# Designing a minibinder against a DUF1934 protein

A tyrosine, in the company of leucines and a methionine, marked the binding site on the strands of the target, a DUF1934 domain-containing protein from Alloprevotella.

Target sequence: MPKQIAITTRLVTRIDNEEEIIEQAVDGLLDIGPENHMLRFTEQDQQTQVHLLVSEERTQLRRNGSFSSAMRFTQGGRFESTYQTPHGPLQMHVVTKQYHTNYDAEGGTLETAYELYLSGRFISQNKLLITWKVYK

The starting binder, a helical protein of 82 residues: MSVLATLRNLLGPAAKQILKKRIRMHVEEGDQTLVMRFVPMSAEDRQNFLDELRRLRDEYPPDSKTAQYVSAFIAFLIEKYQ

Predicted starting complex, target first:
């Protein structure tokens, strides 16, 4: 039932006028639901499992390692959470500036621009592009 | 589990850059976020974090701003909390 997909991610993060571009290319799984697509993959550098629940108006990105964390992106929205980490609680919030998706049963793209805050302090401006394509 | 691995689990692949910024904010502005996480750590966890910071420092030329900020933070932690 799940489809095998090729996934690329590109994160452009700007911190204090310095840009970094971080790219991954991995294989993963796609589950197509009635109003969303679930992408599942493991990140290259950390072996962290990522679940992306993508819909027209929002995406929830969940990372599962020693603890579970999430980011939620929706046009103009603010998402805040406090995570219990092995080194104590950590507050995070995300302000989504742009959110765009275009997808069908063969693949798609997710583009989102967001600001990241930790403990109320501005950290970075980010542009995230995720592209996936079903293997034949 | 290292601090960087924890941040990657939470924040993804930009975690190293975010850690570097927090260290710079401590050195330049007295930001206590990382210090407040370091203080309650066990002796083993403190040593592991210091070793992680040394590895981070060693990724950069010794005269780079990053290496200097990380070195100053290591010295602060050792002097004040070890």
């Amino acid at each position: 039932m799940p489809k095998q997909i090729a996934i690329t991610t590109r994160l452009v993060t700007r911190i204090d006028n310095e840009e970094e571009i971080i790219e991954q290319a991995v294989d993963g799984l796609l589950d197509i639901g009635p109003e969303n697509h679930m992408l599942r993959f493991t990140e290259q550098d950390q072996q962290t499992q990522v679940h992306l629940l993508v819909s027209e108006e929002r995406t929830q990105l969940r990372r599962n390692g020693s603890f579970s964390s999430a980011m939620r992106f929706t046009q103009g929205g603010r998402f805040e959470s406090t995570y219990q980490t092995p080194h104590g609680p950590l507050q995070m919030h995300v302000v989504t500036k742009q959110y765009h998706t275009n997808y069908d049963a063969e693949g798609g793209t997710l583009e989102t621009a967001y600001e990241l805050y930790l403990s109320g302090r501005f950290i970075s401006q980010n542009k995230l592009l995720i592209t996936w394509k079903v293997y034949k | 589990m290292s601090v960087l691995a924890t941040l990657r689990n939470l924040l993804g692949p930009a975690a190293k850059q975010i850690l570097k910024k927090r260290i710079r904010m401590h050195v330049e502005e007295g930001d206590q976020t990382l210090v407040m996480r370091f203080v309650p750590m066990s002796a083993e966890d403190r040593q592991n974090f210091l070793d992680e910071l040394r590895r981070l420092r060693d990724e950069y030329p010794p005269d780079s701003k990053t290496a200097q900020y990380v070195s100053a933070f290591i010295a602060f932690l050792i002097e004040k909390y070890q």

All structures and changes in binding were computed, with none measured in the laboratory. Each round edited the working design, the best binder so far.

## Round 1: G12A/R22E

G12A/R22E ranked lower and was dropped. Binder R22, on helix 2, had hydrogen-bonded to the backbone of target L118 while lying near target R121. Glutamate might have relieved that charge repulsion, but the variant could not be placed reliably, leaving the cause open.

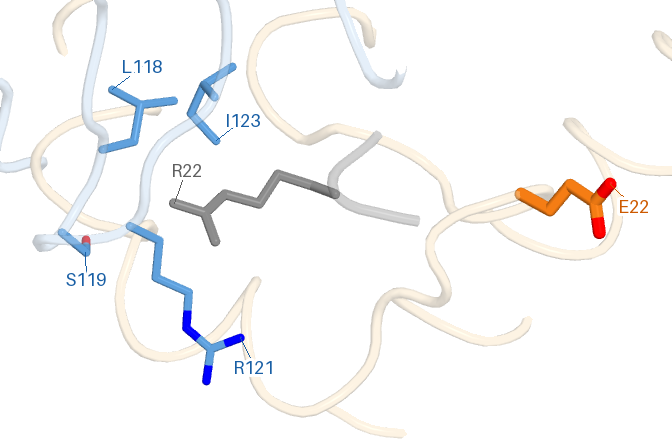
R22E overlaid on the earlier pose, with the old side chain gray, the new one orange and target L118, R121 and I123 blue. Only one of the repeated predictions is pictured each time, with dashes for its possible hydrogen bonds; a bond that most other predictions lack is treated as absent in the text.

## Round 2: R8K/R37L

R8K/R37L raised predicted affinity sharply and became the working design. Binder position 8 left target Q46, while position 37 traded hydrogen bonds to the backbone of target H87 and P89 for a glancing contact with L90. Neither new side chain made much contact, so the benefit may have arisen elsewhere: binder N9, P13 and I18 gained interactions with target S69, L11 and T13, respectively.

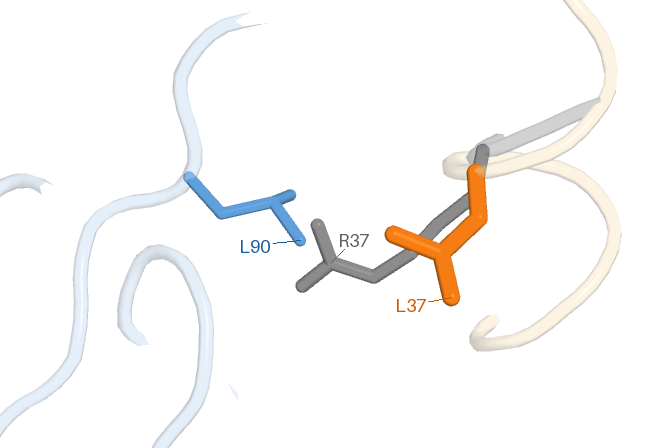
R37L beside target L90, with the old binder overlaid on the new pose.

## Round 3: M1L/L11N

M1L/L11N ranked far worse and was discarded. Binder M1 had rested against target S66, F67 and P86, and binder L11, on helix 1, against target L116 and L118. No dependable pose emerged, but a polar amide plausibly suited those leucines poorly.

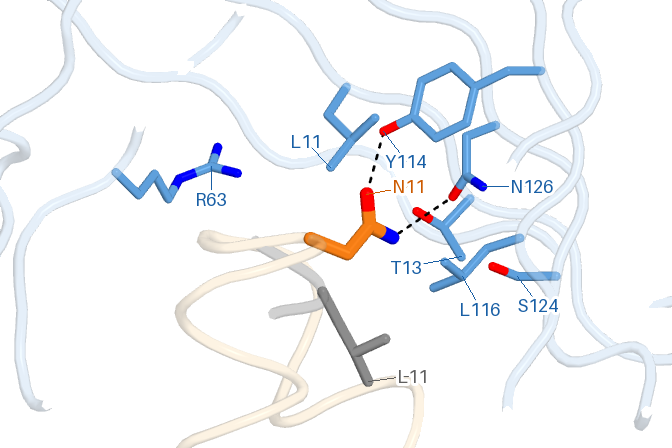
Binder edit L11N near target Y114, L116 and N126.

## Round 4: T6H/D45H

T6H/D45H was predicted to impair binding and was not kept. Binder H6 still met target F67 and T85 but exchanged H87 for P86. Binder H45 hydrogen-bonded to the backbone of target H87, while binder M1 and T33 lost their bonds to target H87 and R121, perhaps outweighing the gain.

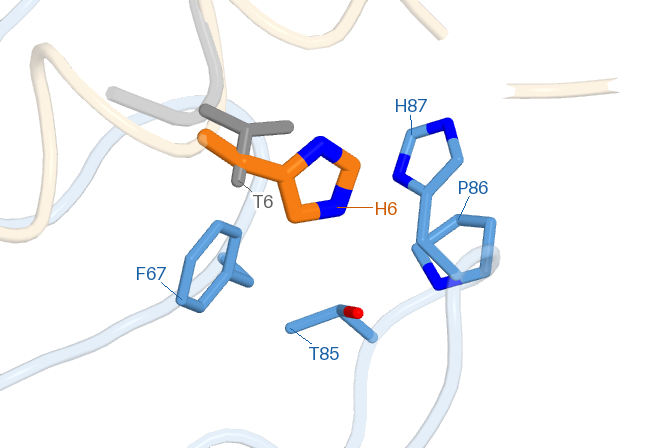
T6H among target F67, T85, P86 and H87.

## Round 5: L10E/K21D

With L10E/K21D, predicted affinity fell steeply, and the working design stood. Binder L10 had nestled among target F67, Y83 and L90, and binder K21 had paired with target E18. The variant's pose was uncertain, but one carboxylate facing hydrophobic residues and another facing an acid could both have been costly.

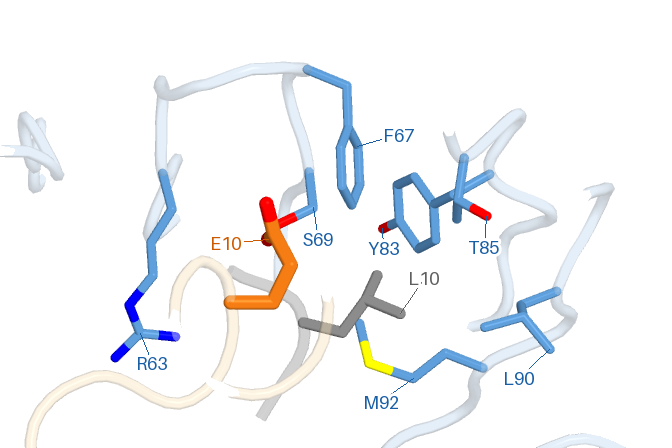
L10E overlaid on the earlier pose near target F67, Y83 and L90.

## Round 6: L11P/K21N

L11P/K21N ranked far lower and was rejected. Proline may have distorted helix 1 where it met target L116 and L118, and asparagine could not retain the salt bridge to target E18. Without a trustworthy pose, both explanations remained conjecture.

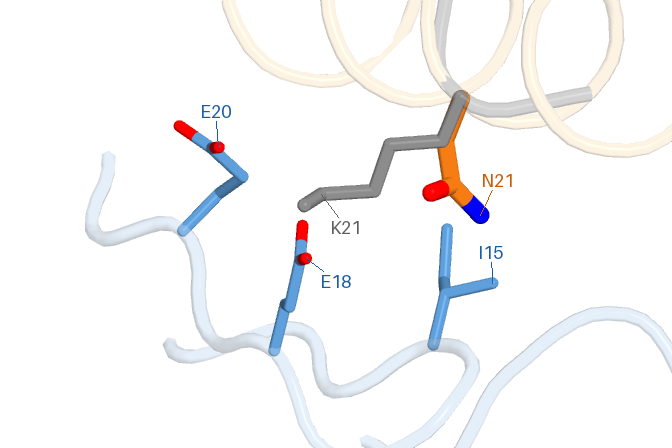
K21N overlaid on the earlier pose near target I15, E18 and E20.

## Round 7: M1V/L10W

M1V/L10W was predicted to improve binding and was carried forward. Binder W10 kept target Y83 and L90, reached residues including M92 and L118, and hydrogen-bonded to the backbone of S69. The binder shifted, bringing its V1 onto target Y83. An indole offers both a broad surface and a hydrogen-bond donor, which probably helped, although the edits were not tested separately.

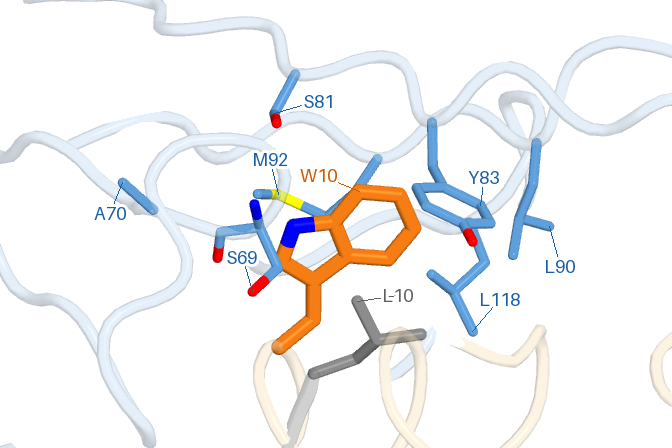
L10W among target S69, Y83, L90, M92 and L118.

## Round 8: W10F/M36D

W10F/M36D ranked much worse, so tryptophan stayed. Binder F10 retained several hydrophobic contacts but lost target L118 and the bond to the S69 backbone. Binder D36, on helix 3, formed a salt bridge with target R121. Either that bridge failed to compensate for the indole, or aspartate carried a cost of its own.

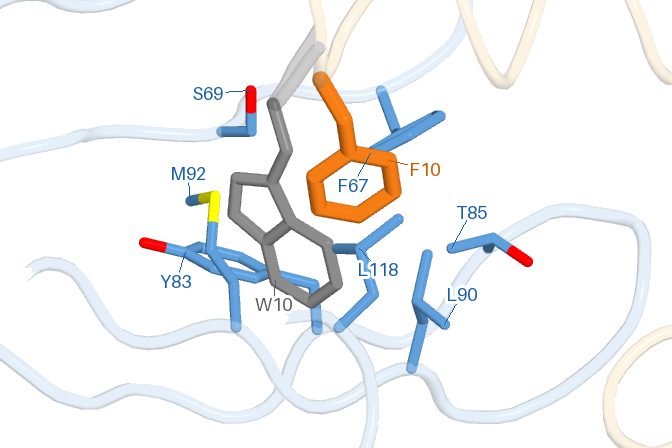
W10F among target F67, S69, Y83 and L118.

## Round 9: P13M/I18R/K21R/R24E

P13M/I18R/K21R/R24E greatly lowered predicted affinity and was abandoned. Binder P13 had touched target L11 and I22, binder I18 had met target I15 and I123, and binder K21 and R24 had paired with target acids. Adding charge at 18 or reversing it at 24 could have hurt, but no reliable pose was available to say.

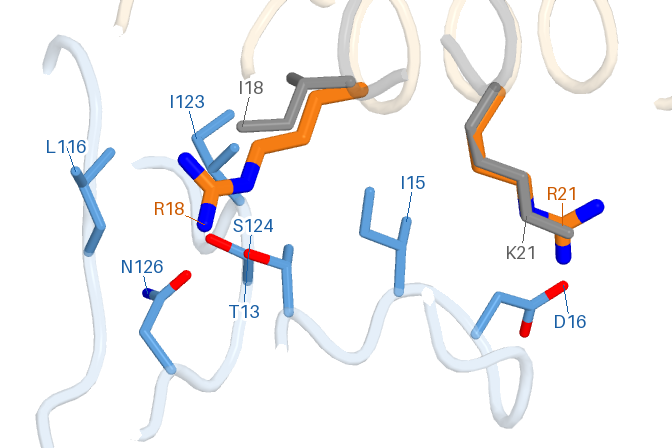
I18R and K21R overlaid on the earlier pose near target I15, D16 and I123.

## Round 10: L11F/Q68K

L11F/Q68K ranked lower and was set aside. Binder F11 contacted only target L116, as leucine had, and binder position 68 remained off the interface. Meanwhile, binder L7 lost target L90, and binder N9 lost a hydrogen bond to target S69. The ring apparently found no extra partners in this pose.

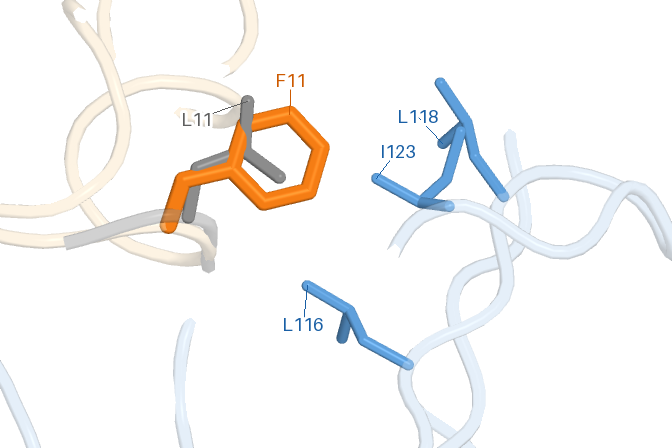
Binder edit L11F beside target L116, L118 and I123.

## Round 11: L11F/R22L/M41R

L11F/R22L/M41R ranked higher and became the working design. The binder moved, and its F11 now reached target Y83 and L118 as well as L116. Binder L22 gave up arginine's hydrogen bonds to the backbone of target F122 and I123, while binder R41 bonded to the backbone of target P86 and lay against H87. Compared with round 10, this suggested that phenylalanine's value depended on the accompanying edits and pose.

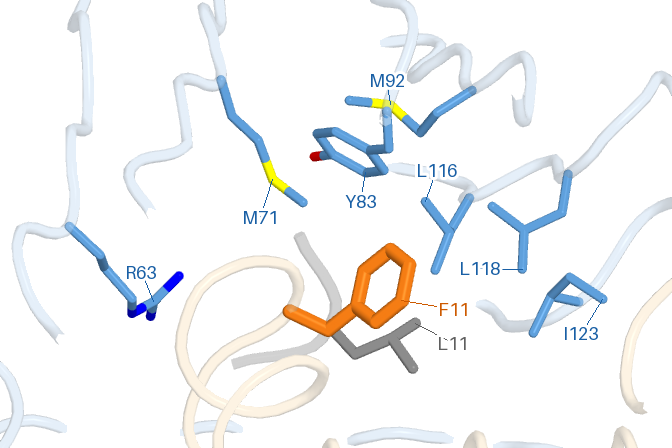
Binder edit L11F among target Y83, M92, L116 and L118.

## Round 12: W10R/P61S

Predicted affinity fell with W10R/P61S, and neither edit was retained. Binder R10 kept target Y83 and made hydrogen bonds with S68 and S69, but lost Q84 and T85. Binder position 61 had no lasting target contact, which suggested that polar bonds were an inadequate replacement for the indole's packing.

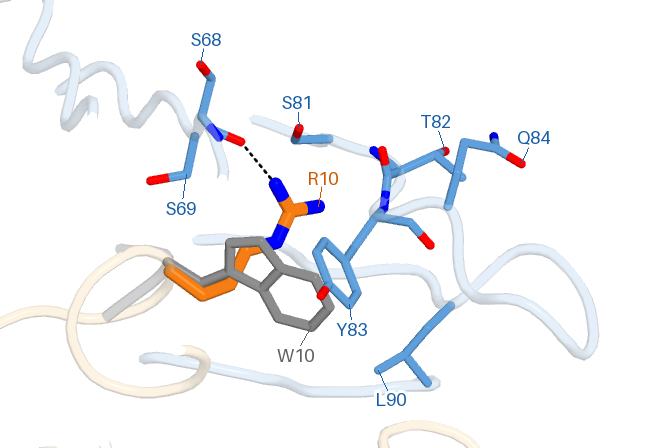
W10R near target S68, S69, Y83 and Q84.

## Round 13: N9H/A14R

N9H/A14R ranked worse, leaving the working design unchanged. Binder N9 had hydrogen-bonded to the backbone of target G65 and F67, whereas histidine merely leaned on N64 and S69. Binder R14 gained a bond to target Y114, but that may not have offset losing the amide's fit to the loop.

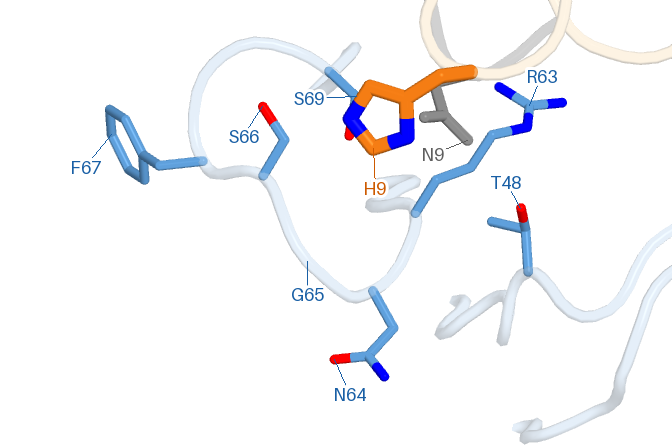
N9H beside target N64, G65, F67 and S69.

## Round 14: Q17F/L37Y/R41L

Q17F/L37Y/R41L was predicted to impair binding severely and was dropped. Binder F17 spread across a partly acidic stretch, including target E18, E19 and E20, probably a poor setting for a nonpolar ring. Binder Y37 met target Y83 instead of T85, H87 and L90, and binder L41 lost arginine's hold on target P86 and H87.

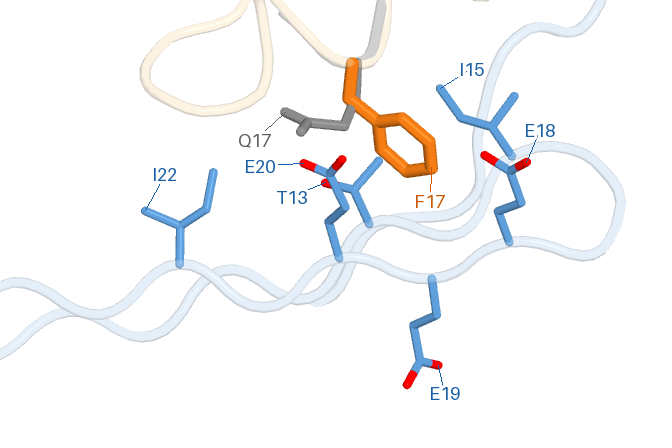
Q17F beside target T13, I15, E18, E19 and E20.

## Round 15: L37K/R41G

L37K/R41G left predicted affinity about level and was not adopted. Binder G41 let go of the target, but K37 kept target T85 and H87 and added hydrogen bonds to the backbone of H87 and P89. Binder R41 thus seemed dispensable when position 37 held that loop.

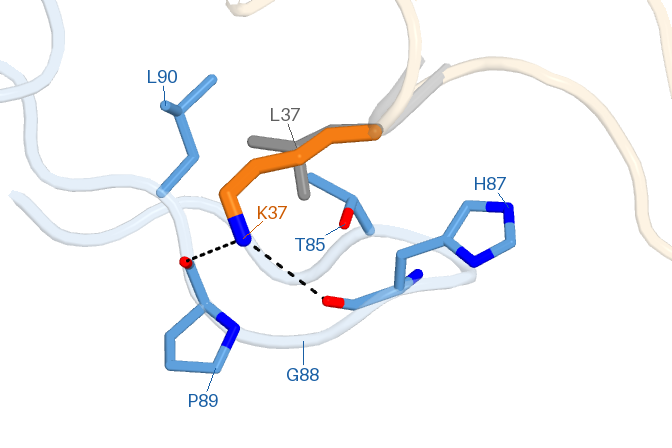
L37K beside target T85, H87, P89 and L90.

## Round 16: V1M/A15G/H26Y/E79K

Predicted affinity rose with V1M/A15G/H26Y/E79K, and all four edits were kept. The restored binder M1 settled against target S66 and F67, while the other edited positions had no consistent target contact. Binder A5 and K8 also gained target Q46, and binder F11 reached target L90. Methionine's reach offered a plausible explanation, though indirect effects of the other edits could not be excluded.

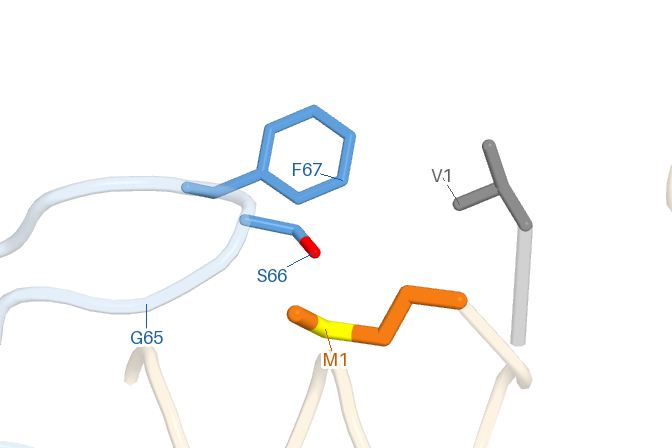
V1M beside target G65, S66 and F67.

## What this target wanted from a binder

The round 16 design was the best overall, ranking far above the start with a confidently predicted interface. It carried R8K/L10W/L11F/A15G/R22L/H26Y/R37L/M41R/E79K.

Final sequence: MSVLATLKNWFGPAGKQILKKLIRMYVEEGDQTLVMLFVPRSAEDRQNFLDELRRLRDEYPPDSKTAQYVSAFIAFLIKKYQ

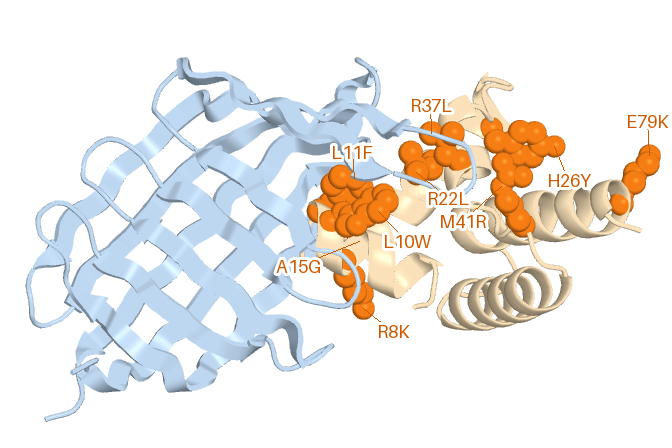
The final complex, with the target pale blue, the binder pale orange and side chains differing from the start as orange spheres.

The predictions favored a hydrophobic center: tryptophan at binder position 10 against target Y83 and, given a suitable pose, phenylalanine at 11 among target L90, M92, L116 and L118. Binder I18 extended this patch to target I123.

At the loops, they favored binder M1 beside target F67, asparagine at 9 for hydrogen bonds to the backbone, and leucine at 37 with arginine at 41 along target T85 to H87. Lysine at 37 with glycine at 41 served about equally. Complementary charges lined the rim, with binder K20, K21 and R24 facing target E18 or D16, and binder E29 and D31 facing target R121.

The predictions disfavored variants with charge at binder position 10 or 18, asparagine or proline at 11, acids at 21 or 24, or rings at 9, 17 or 37. Because edits always came in groups, each of these single-position lessons remained an inference.